The target was an HTH merR-type domain-containing protein from Streptomycetaceae.

Target sequence: MATPVRAQAGLRSCAEVFNHPVGDADRTARHTISEVAAASGLTAHTLRWYERIGLLDPVDRAVGGQRRYSDGDLHRLAFLGRLRLTGMSVADMLKYVDMVRRGEQTYVERRHLLEAQREEVRQRIVDLQATLAVLDHKIDLYAGMIADAAGAPAQCQYYRAEEEQSA

Starting minibinder sequence: MTLEELKEIINSQAITSSEAELFEILDEFADDSDDEDEIDEAFDHFFPVMDFLHKHKPKLILQLLLQ

Co-folded model of the target and the binder:
């Protein structure tokens, strides 16, 4: 065992992801939209849209009208980004944010939402594995066609001619 | 580019292009527009289409390969 197994990049324990309470975050609105875009990896347009659809709470404005984000807004964006990495739809992210706003009484509902997302991820893995199998089959067909074109002995040419070889 | 043209590009390229590639087109549209309602409508269209495809794209690709 020459090399210790490195923790996978970007992974956090469930306790770290779900024990960062949004309601306890500093609510002082001081970050500019440019600072938040840089920190979150989202564009300014996406941030405005997140506010409009309700993923963020209404964002405070400075005297000049510019948006100012709180540390709580940043923590919510980081959490939403992790949910998005699982392939969670924006609609489901909205449900999750609503559950968080309603407080601890929704912990069971949050678990159910994440369980459903887990099953969606499992199904996508199954579908990708099926796609891989079809590609392998088509690759084998073309390997046979290449061998036939190069004059290699054919085992059963009329079998091959009747299959999907002229696609 | 008009909003309708953007929606057509998103819909027609959704299976063949990555979300990141289509998002660049969306972001350029938003940068060029001075109409916030139009920008909101573009985003309202983009993300549900991408979410639908993320869920179903492996199956749709499989069906195309089996033809």

All structures and binding outcomes described here were computed, not measured.

## Step 1: F23N/D51Q

The binder's Phe23 rested on target Thr43, while its Asp51 formed a salt bridge with target Arg84, lay against Ser89 and hydrogen-bonded to the Val90 backbone. For the F23N/D51Q variant, predicted binding deteriorated sharply, and no reliable pose emerged. Losing the aromatic ring, the negative charge or both could have been responsible.

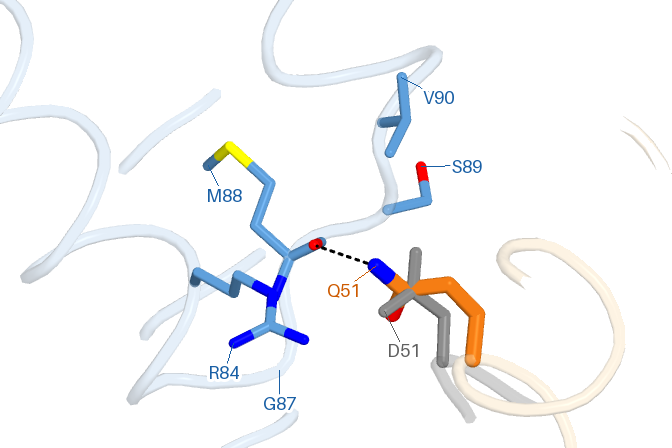
D51Q near target Arg84, Ser89 and Val90, with the old side chain gray, the new one orange and target residues blue. The close-ups each come from a single predicted structure, whose polar contacts are dashed; the text counts only contacts that most of the models share.

## Step 2: L6A/F23L/H54N

In the binder, Leu6 had no lasting target contact, Phe23 met target Thr43, and His54 lay against target Gly87 and Arg124, hydrogen-bonding to the latter. As for L6A/F23L/H54N, the binder was predicted to bind about as well as before, and the parent sequence was kept. Leu23 only grazed target Thr46, and Asn54 brushed Arg84 and Arg124, while binder Leu65 settled on target Thr131. The histidine's hydrogen bond appeared dispensable.

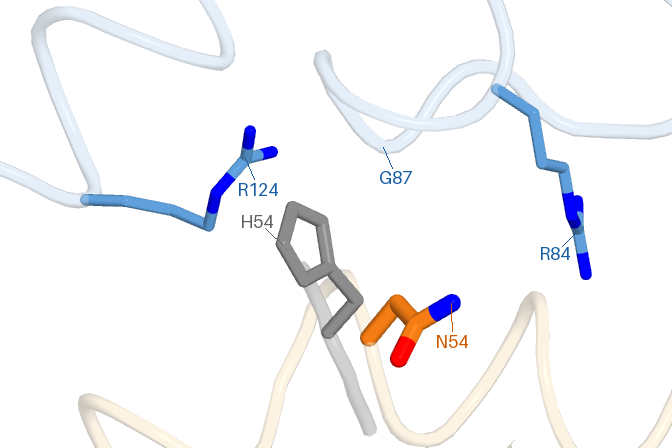
H54N near target Arg84, Gly87 and Arg124.

## Step 3: D51Q/I61L

Binder Asp51 engaged target Arg84, Ser89 and Val90, whereas binder Ile61 scarcely reached target Thr131. Applied to the parent sequence, D51Q/I61L strongly disfavored modelled binding and left the pose uncertain. D51Q was the likelier cause, since it recurred from step 1. Glutamine is neutral and longer than aspartate, so it cannot keep the salt bridge and may misplace the backbone hydrogen bond.

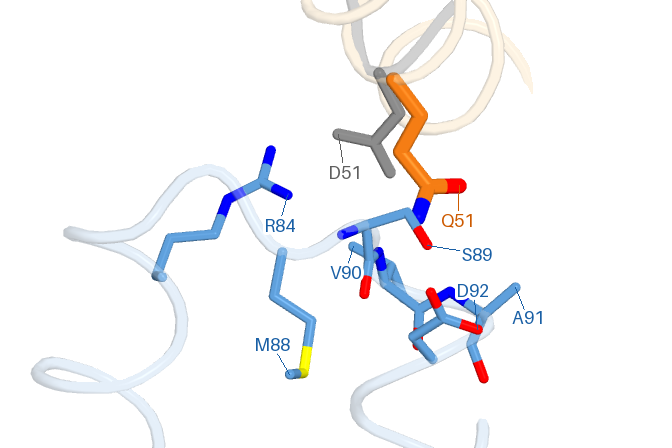
D51Q, overlaid on the parent's pose, near target Arg84, Ser89 and Val90.

## Step 4: D31S/D44E/K59R

Binder Asp31 hydrogen-bonded to target His45, Asp44 bonded to target Trp49 and paired with Arg52, and Lys59 grazed target Asp127. For the D31S/D44E/K59R variant, binding probably weakened. Ser31 hardly reached His45, and Glu44 leaned on Trp49 with neither polar bond. A new salt bridge from Arg59 to Asp127 and packing of binder Phe47 on target Arg84 apparently did not compensate. Glutamate kept the charge at position 44, but its extra methylene may have spoiled the geometry.

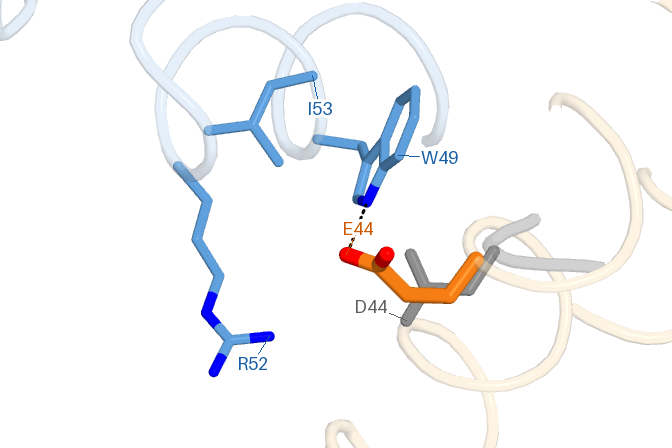
D44E near target Trp49, Arg52 and Ile53.

## Step 5: E19V/L65V

Binder Glu19 formed a salt bridge with target Arg84, and binder Leu65 lightly touched target Thr131, Val134 and Lys138. As for E19V/L65V, the binder ended up with much weaker predicted binding and no dependable pose. Besides removing a charge pair, the mutations put two β-branched residues into helices, where they are generally unfavorable. Their effects could not be separated.

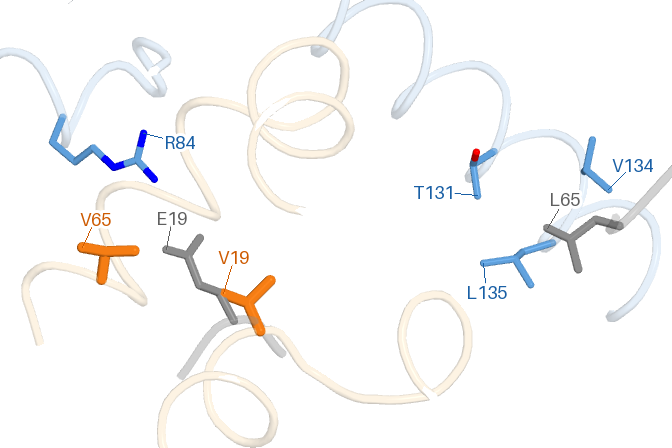
E19V and L65V, overlaid on the parent's pose, near target Arg84, Thr131 and Val134.

## Step 6: D31Q/F43V

Binder Asp31 hydrogen-bonded to target His45, and binder Phe43 nestled against target His45, Thr46 and Trp49. Applied to the parent sequence, D31Q/F43V heavily disfavored predicted binding, and the binder could not be placed with confidence. Valine was probably too small to cover this patch, although the change at position 31 may also have contributed.

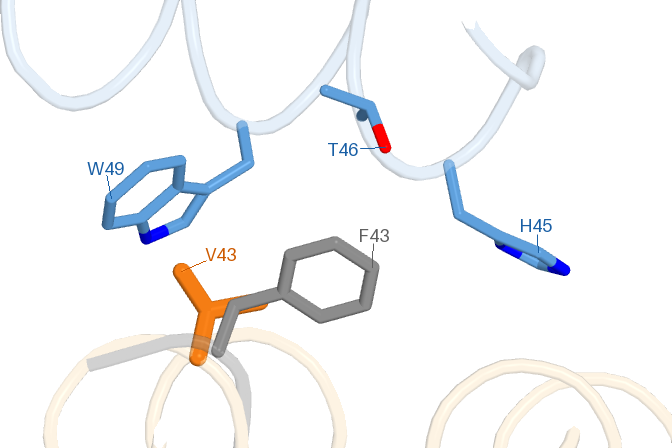
F43V, overlaid on the parent's pose, near target His45, Thr46 and Trp49.

## Step 7: F43L/F47Y

Two binder rings shared target Trp49, with Phe43 also touching target His45 and Thr46, and Phe47 touching Val90. For the F43L/F47Y variant, computed binding declined. Tyr47 kept both partners, but Leu43 lost Thr46, while binder Ile39 came to rest on His45. This pointed to position 43, where leucine supplied hydrophobicity without the broad face of a ring.

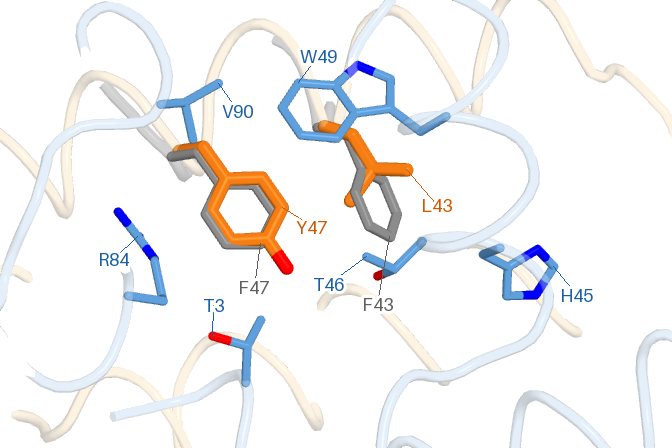
F43L and F47Y near target His45, Thr46, Trp49 and Val90.

## Step 8: E19N/D27E/F43I

Binder Glu19 paired with target Arg84, Asp27 skimmed target Thr43 and His45, and Phe43 covered target His45, Thr46 and Trp49. As for E19N/D27E/F43I, the binder was expected to bind far worse, with no well-defined pose. Another aliphatic replacement of Phe43 was a plausible cause, as was the loss of the charge at position 19.

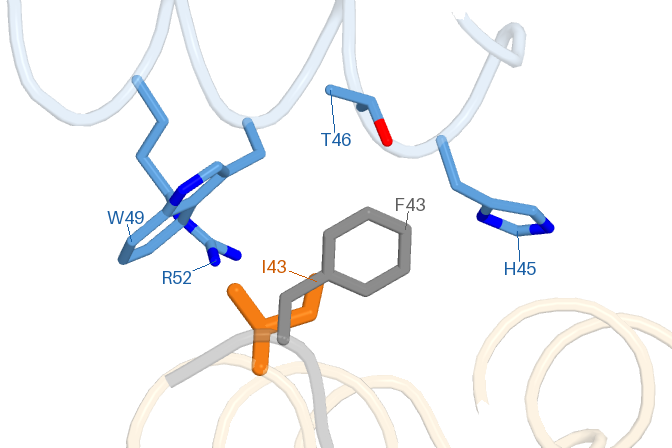
F43I near target His45, Thr46 and Trp49.

## Step 9: F47W/K59H

Binder Phe47 sat against target Trp49 and Val90, and binder Lys59 made only glancing contact with target Asp127. Applied to the parent sequence, F47W/K59H disfavored predicted binding and gave no trustworthy pose. Tryptophan's double ring may have been too bulky for the site, though its effect was not isolated.

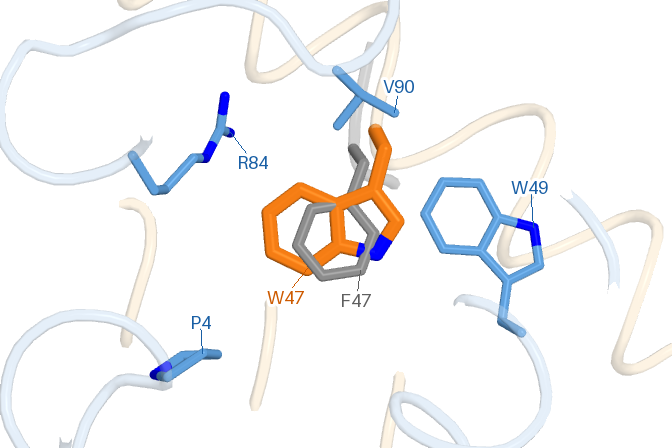
F47W near target Trp49, Arg84 and Val90.

## Step 10: D27E/H54N

Binder Asp27 fell just short of firm contact with target Thr43 and His45, while binder His54 engaged target Gly87 and Arg124. For the D27E/H54N variant, predicted binding improved greatly, and it became the parent sequence. Glu27 hydrogen-bonded to Thr43 and packed against both Thr43 and His45, whereas Asn54 merely brushed Arg124. Glutamate's longer reach offered the simplest explanation, given that H54N had brought no net gain in step 2. If so, the accompanying mutations had masked that benefit in step 8.

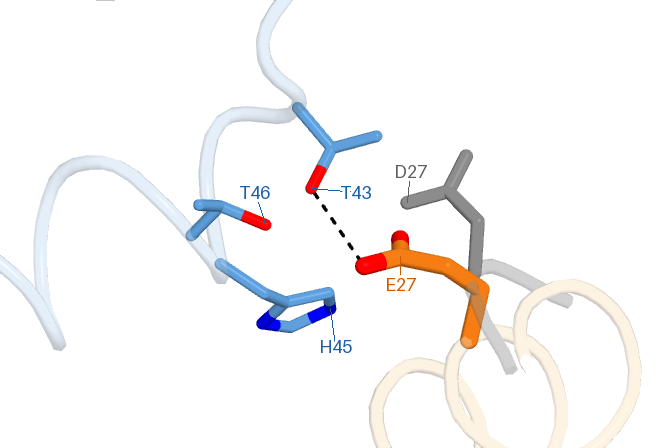
D27E near target Thr43, His45 and Thr46.

## Step 11: D32N/D40F/F47Y

Binder Asp32 had no persistent target contact, Asp40 formed a salt bridge with target Arg52, and Phe47 lay on target Trp49 and Val90. As for D32N/D40F/F47Y, the binder ended up with better predicted binding, and all three mutations were carried forward. Asn32 stayed clear of the target, Phe40 spread across target Arg48, Trp49 and Arg52, and Tyr47 added Arg84 to its partners. Aromatic rings can stack on arginine as well as on tryptophan, which may have outweighed the lost salt bridge.

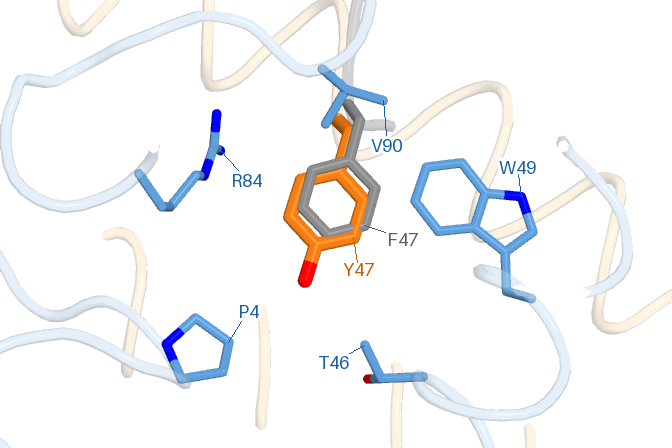
F47Y near target Trp49, Arg84 and Val90.

## Step 12: P48G/P58I/L62R

Binder Pro48 made no regular target contact, Pro58 rested on target Leu128, and Leu62 met target Ala130 and Val134. Applied to the parent sequence, P48G/P58I/L62R was predicted to be roughly binding-neutral and was not retained. Ile58 added target Asp127. Arg62 kept leucine's partners, reached Thr131 and bound Asp127 through a salt bridge and a backbone hydrogen bond. Binder Asn54 also bonded to the target's Gly87 backbone. The contacts did not explain the lack of a gain.

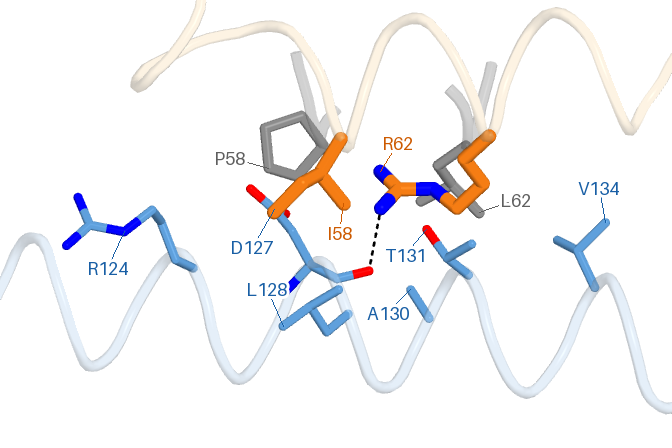
P58I and L62R near target Asp127, Leu128, Ala130 and Val134.

## Step 13: D44G/L62R

Binder Asp44 hydrogen-bonded to target Trp49, and binder Leu62 lay against target Ala130 and Val134. For the D44G/L62R variant, binding probably deteriorated. Gly44 scarcely touched Trp49, while Arg62 packed as in step 12 and bonded to the Asp127 backbone without a salt bridge. Binder Asp37 gained a salt bridge to target Arg52, and the binder's Pro58 backbone bonded to target Thr131. Glycine was the likelier liability, since it removed a hydrogen bond and tends to loosen helices.

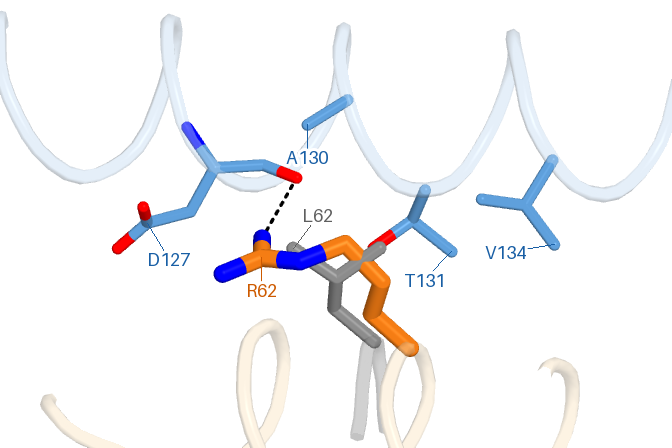
L62R near target Asp127, Ala130, Thr131 and Val134.

## Step 14: F23M/F40D/D44G

Binder Phe23 now touched target Pro4 and Thr43, Phe40 covered target Arg48, Trp49 and Arg52, and Asp44 bonded to Trp49. As for F23M/F40D/D44G, modelled binding ended up far weaker. Met23 only grazed target Thr46, and Gly44 again lost the hydrogen bond. Asp40 regained its salt bridge to Arg52 but gave up Arg48 and Trp49. Although binder Tyr47 gained a hydrogen bond and packing with Thr46, removing two rings probably compounded the cost of the glycine.

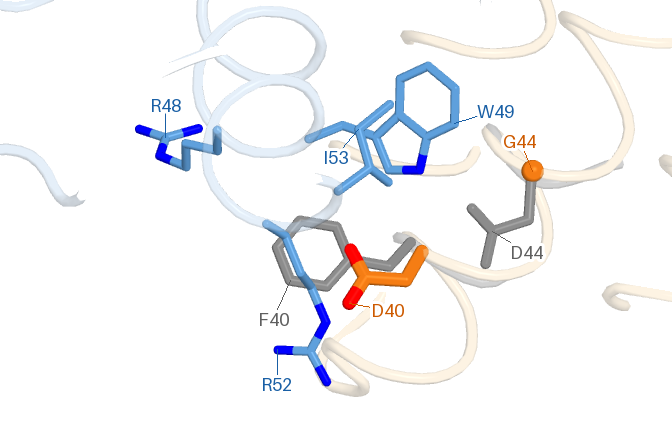
F40D and D44G near target Arg48, Trp49 and Arg52.

## Step 15: E19F/A30P

Binder Glu19 by now only skimmed target Met1, Ala2 and Arg84, while binder Ala30 sat against target His45. Applied to the parent sequence, E19F/A30P strongly disfavored computed binding, and no convincing pose was found. Proline lacks the amide hydrogen that helices rely on, so it may have distorted the second helix beside His45.

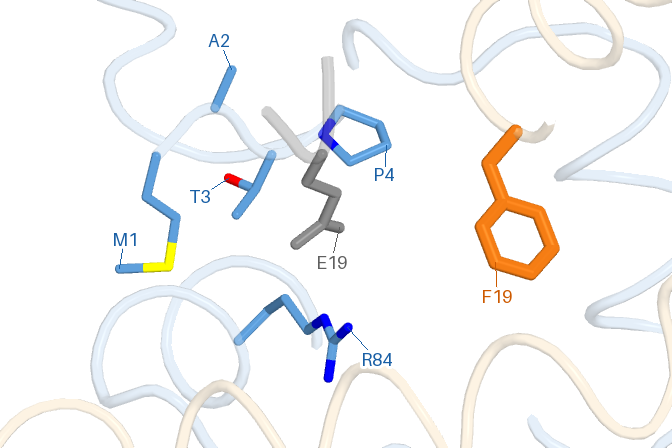
E19F, overlaid on the parent's pose, near target Met1, Ala2 and Arg84.

## Step 16: P58I/L62R

Binder Pro58 contacted target Leu128, and binder Leu62 contacted target Ala130 and Val134. For the P58I/L62R variant, binding probably persisted almost unchanged, and the parent sequence stood. Both residues repeated their contacts from step 12, including the salt bridge to target Asp127, so P48G had apparently mattered little. The cost of shielding charged groups from water may have offset the new bonds.

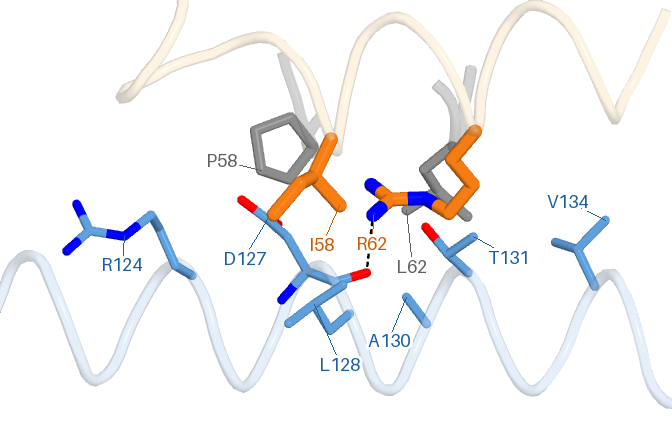
P58I and L62R near target Asp127, Leu128, Thr131 and Val134.

## Step 17: E19F/D44E/L65F

Binder Glu19 lay loosely by target Met1, Ala2 and Arg84, Asp44 bonded to target Trp49, and Leu65 packed against target Thr131. As for E19F/D44E/L65F, the binder was expected to bind worse. Neither ring found a snug seat: Phe19 brushed Arg84, and Phe65 skimmed target Thr131, Leu135 and Lys138. Glu44 again touched Trp49 without a hydrogen bond, suggesting a need for aspartate's exact length. That a pose survived with E19F further implicated A30P in step 15.

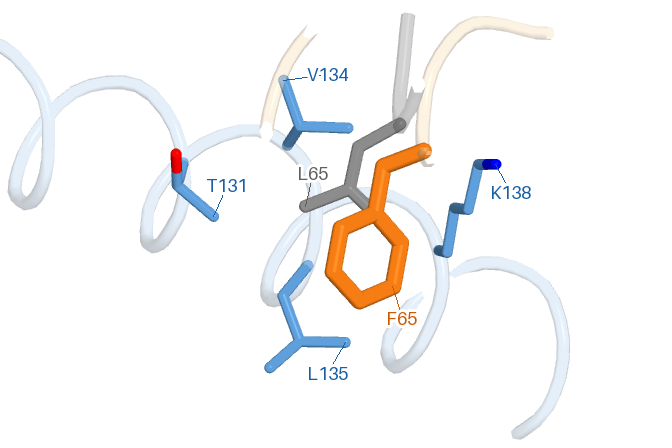
L65F near target Thr131, Leu135 and Lys138.

## Step 18: F23Y/F43I

Binder Phe23 rested on target Pro4 and Thr43, and binder Phe43 on target His45, Thr46 and Trp49. Applied to the parent sequence, F23Y/F43I markedly disfavored predicted binding. Tyr23 hydrogen-bonded to Thr43 and Thr46 but left Pro4, and Ile43 lost Thr46. Binder Glu27 lost its bond to Thr43 and its packing on His45, while binder Glu36 paired with target Arg48 and binder Ile39 met His45. Tyrosine may have displaced Glu27, and isoleucine probably underfilled the patch around Trp49.

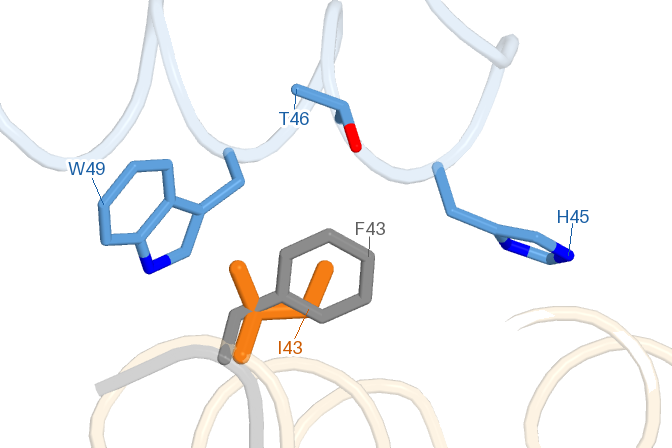
F43I near target His45, Thr46 and Trp49.

## What the predictions favored

The best design arose in step 11 and carried D27E/D32N/D40F/F47Y/H54N. It had a confidently modelled interface and was predicted to bind far better than the starting sequence.

Final sequence: MTLEELKEIINSQAITSSEAELFEILEEFADNSDDEDEIFEAFDHFYPVMDFLNKHKPKLILQLLLQ

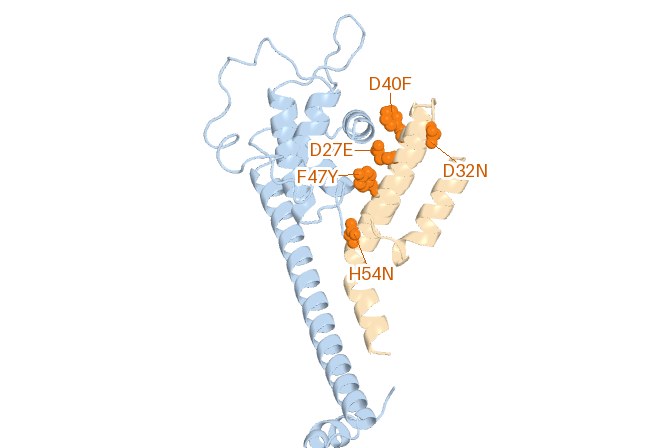
The final complex, with the target pale blue, the binder pale orange and side chains that differ from the start as orange spheres.

The predictions favored an aromatic cluster of binder Phe40, Phe43 and Tyr47 around target Trp49, with the outer rings also meeting target arginines. Beside it, binder Phe23, Glu27, Ala30 and Asp31 addressed target Thr43 and His45. Acid length seemed to matter, with glutamate preferred at binder position 27 and aspartate at 44.

Farther along, binder Asp51 supplied a short, charged side chain to target Arg84 and the Val90 backbone, and binder Lys55 paired with target Glu120. The binder's nonpolar Pro58, Leu62, Leu65 and Leu66 covered the target helix from Leu128 to Val134, where added polar bonds brought no predicted gain.

Although these mutations were never tested singly, the predictions argued against aliphatic residues at binder position 43, tryptophan at 47, glutamine at 51, glycine or glutamate at 44, proline at 30, and replacing Glu19 or Asp31.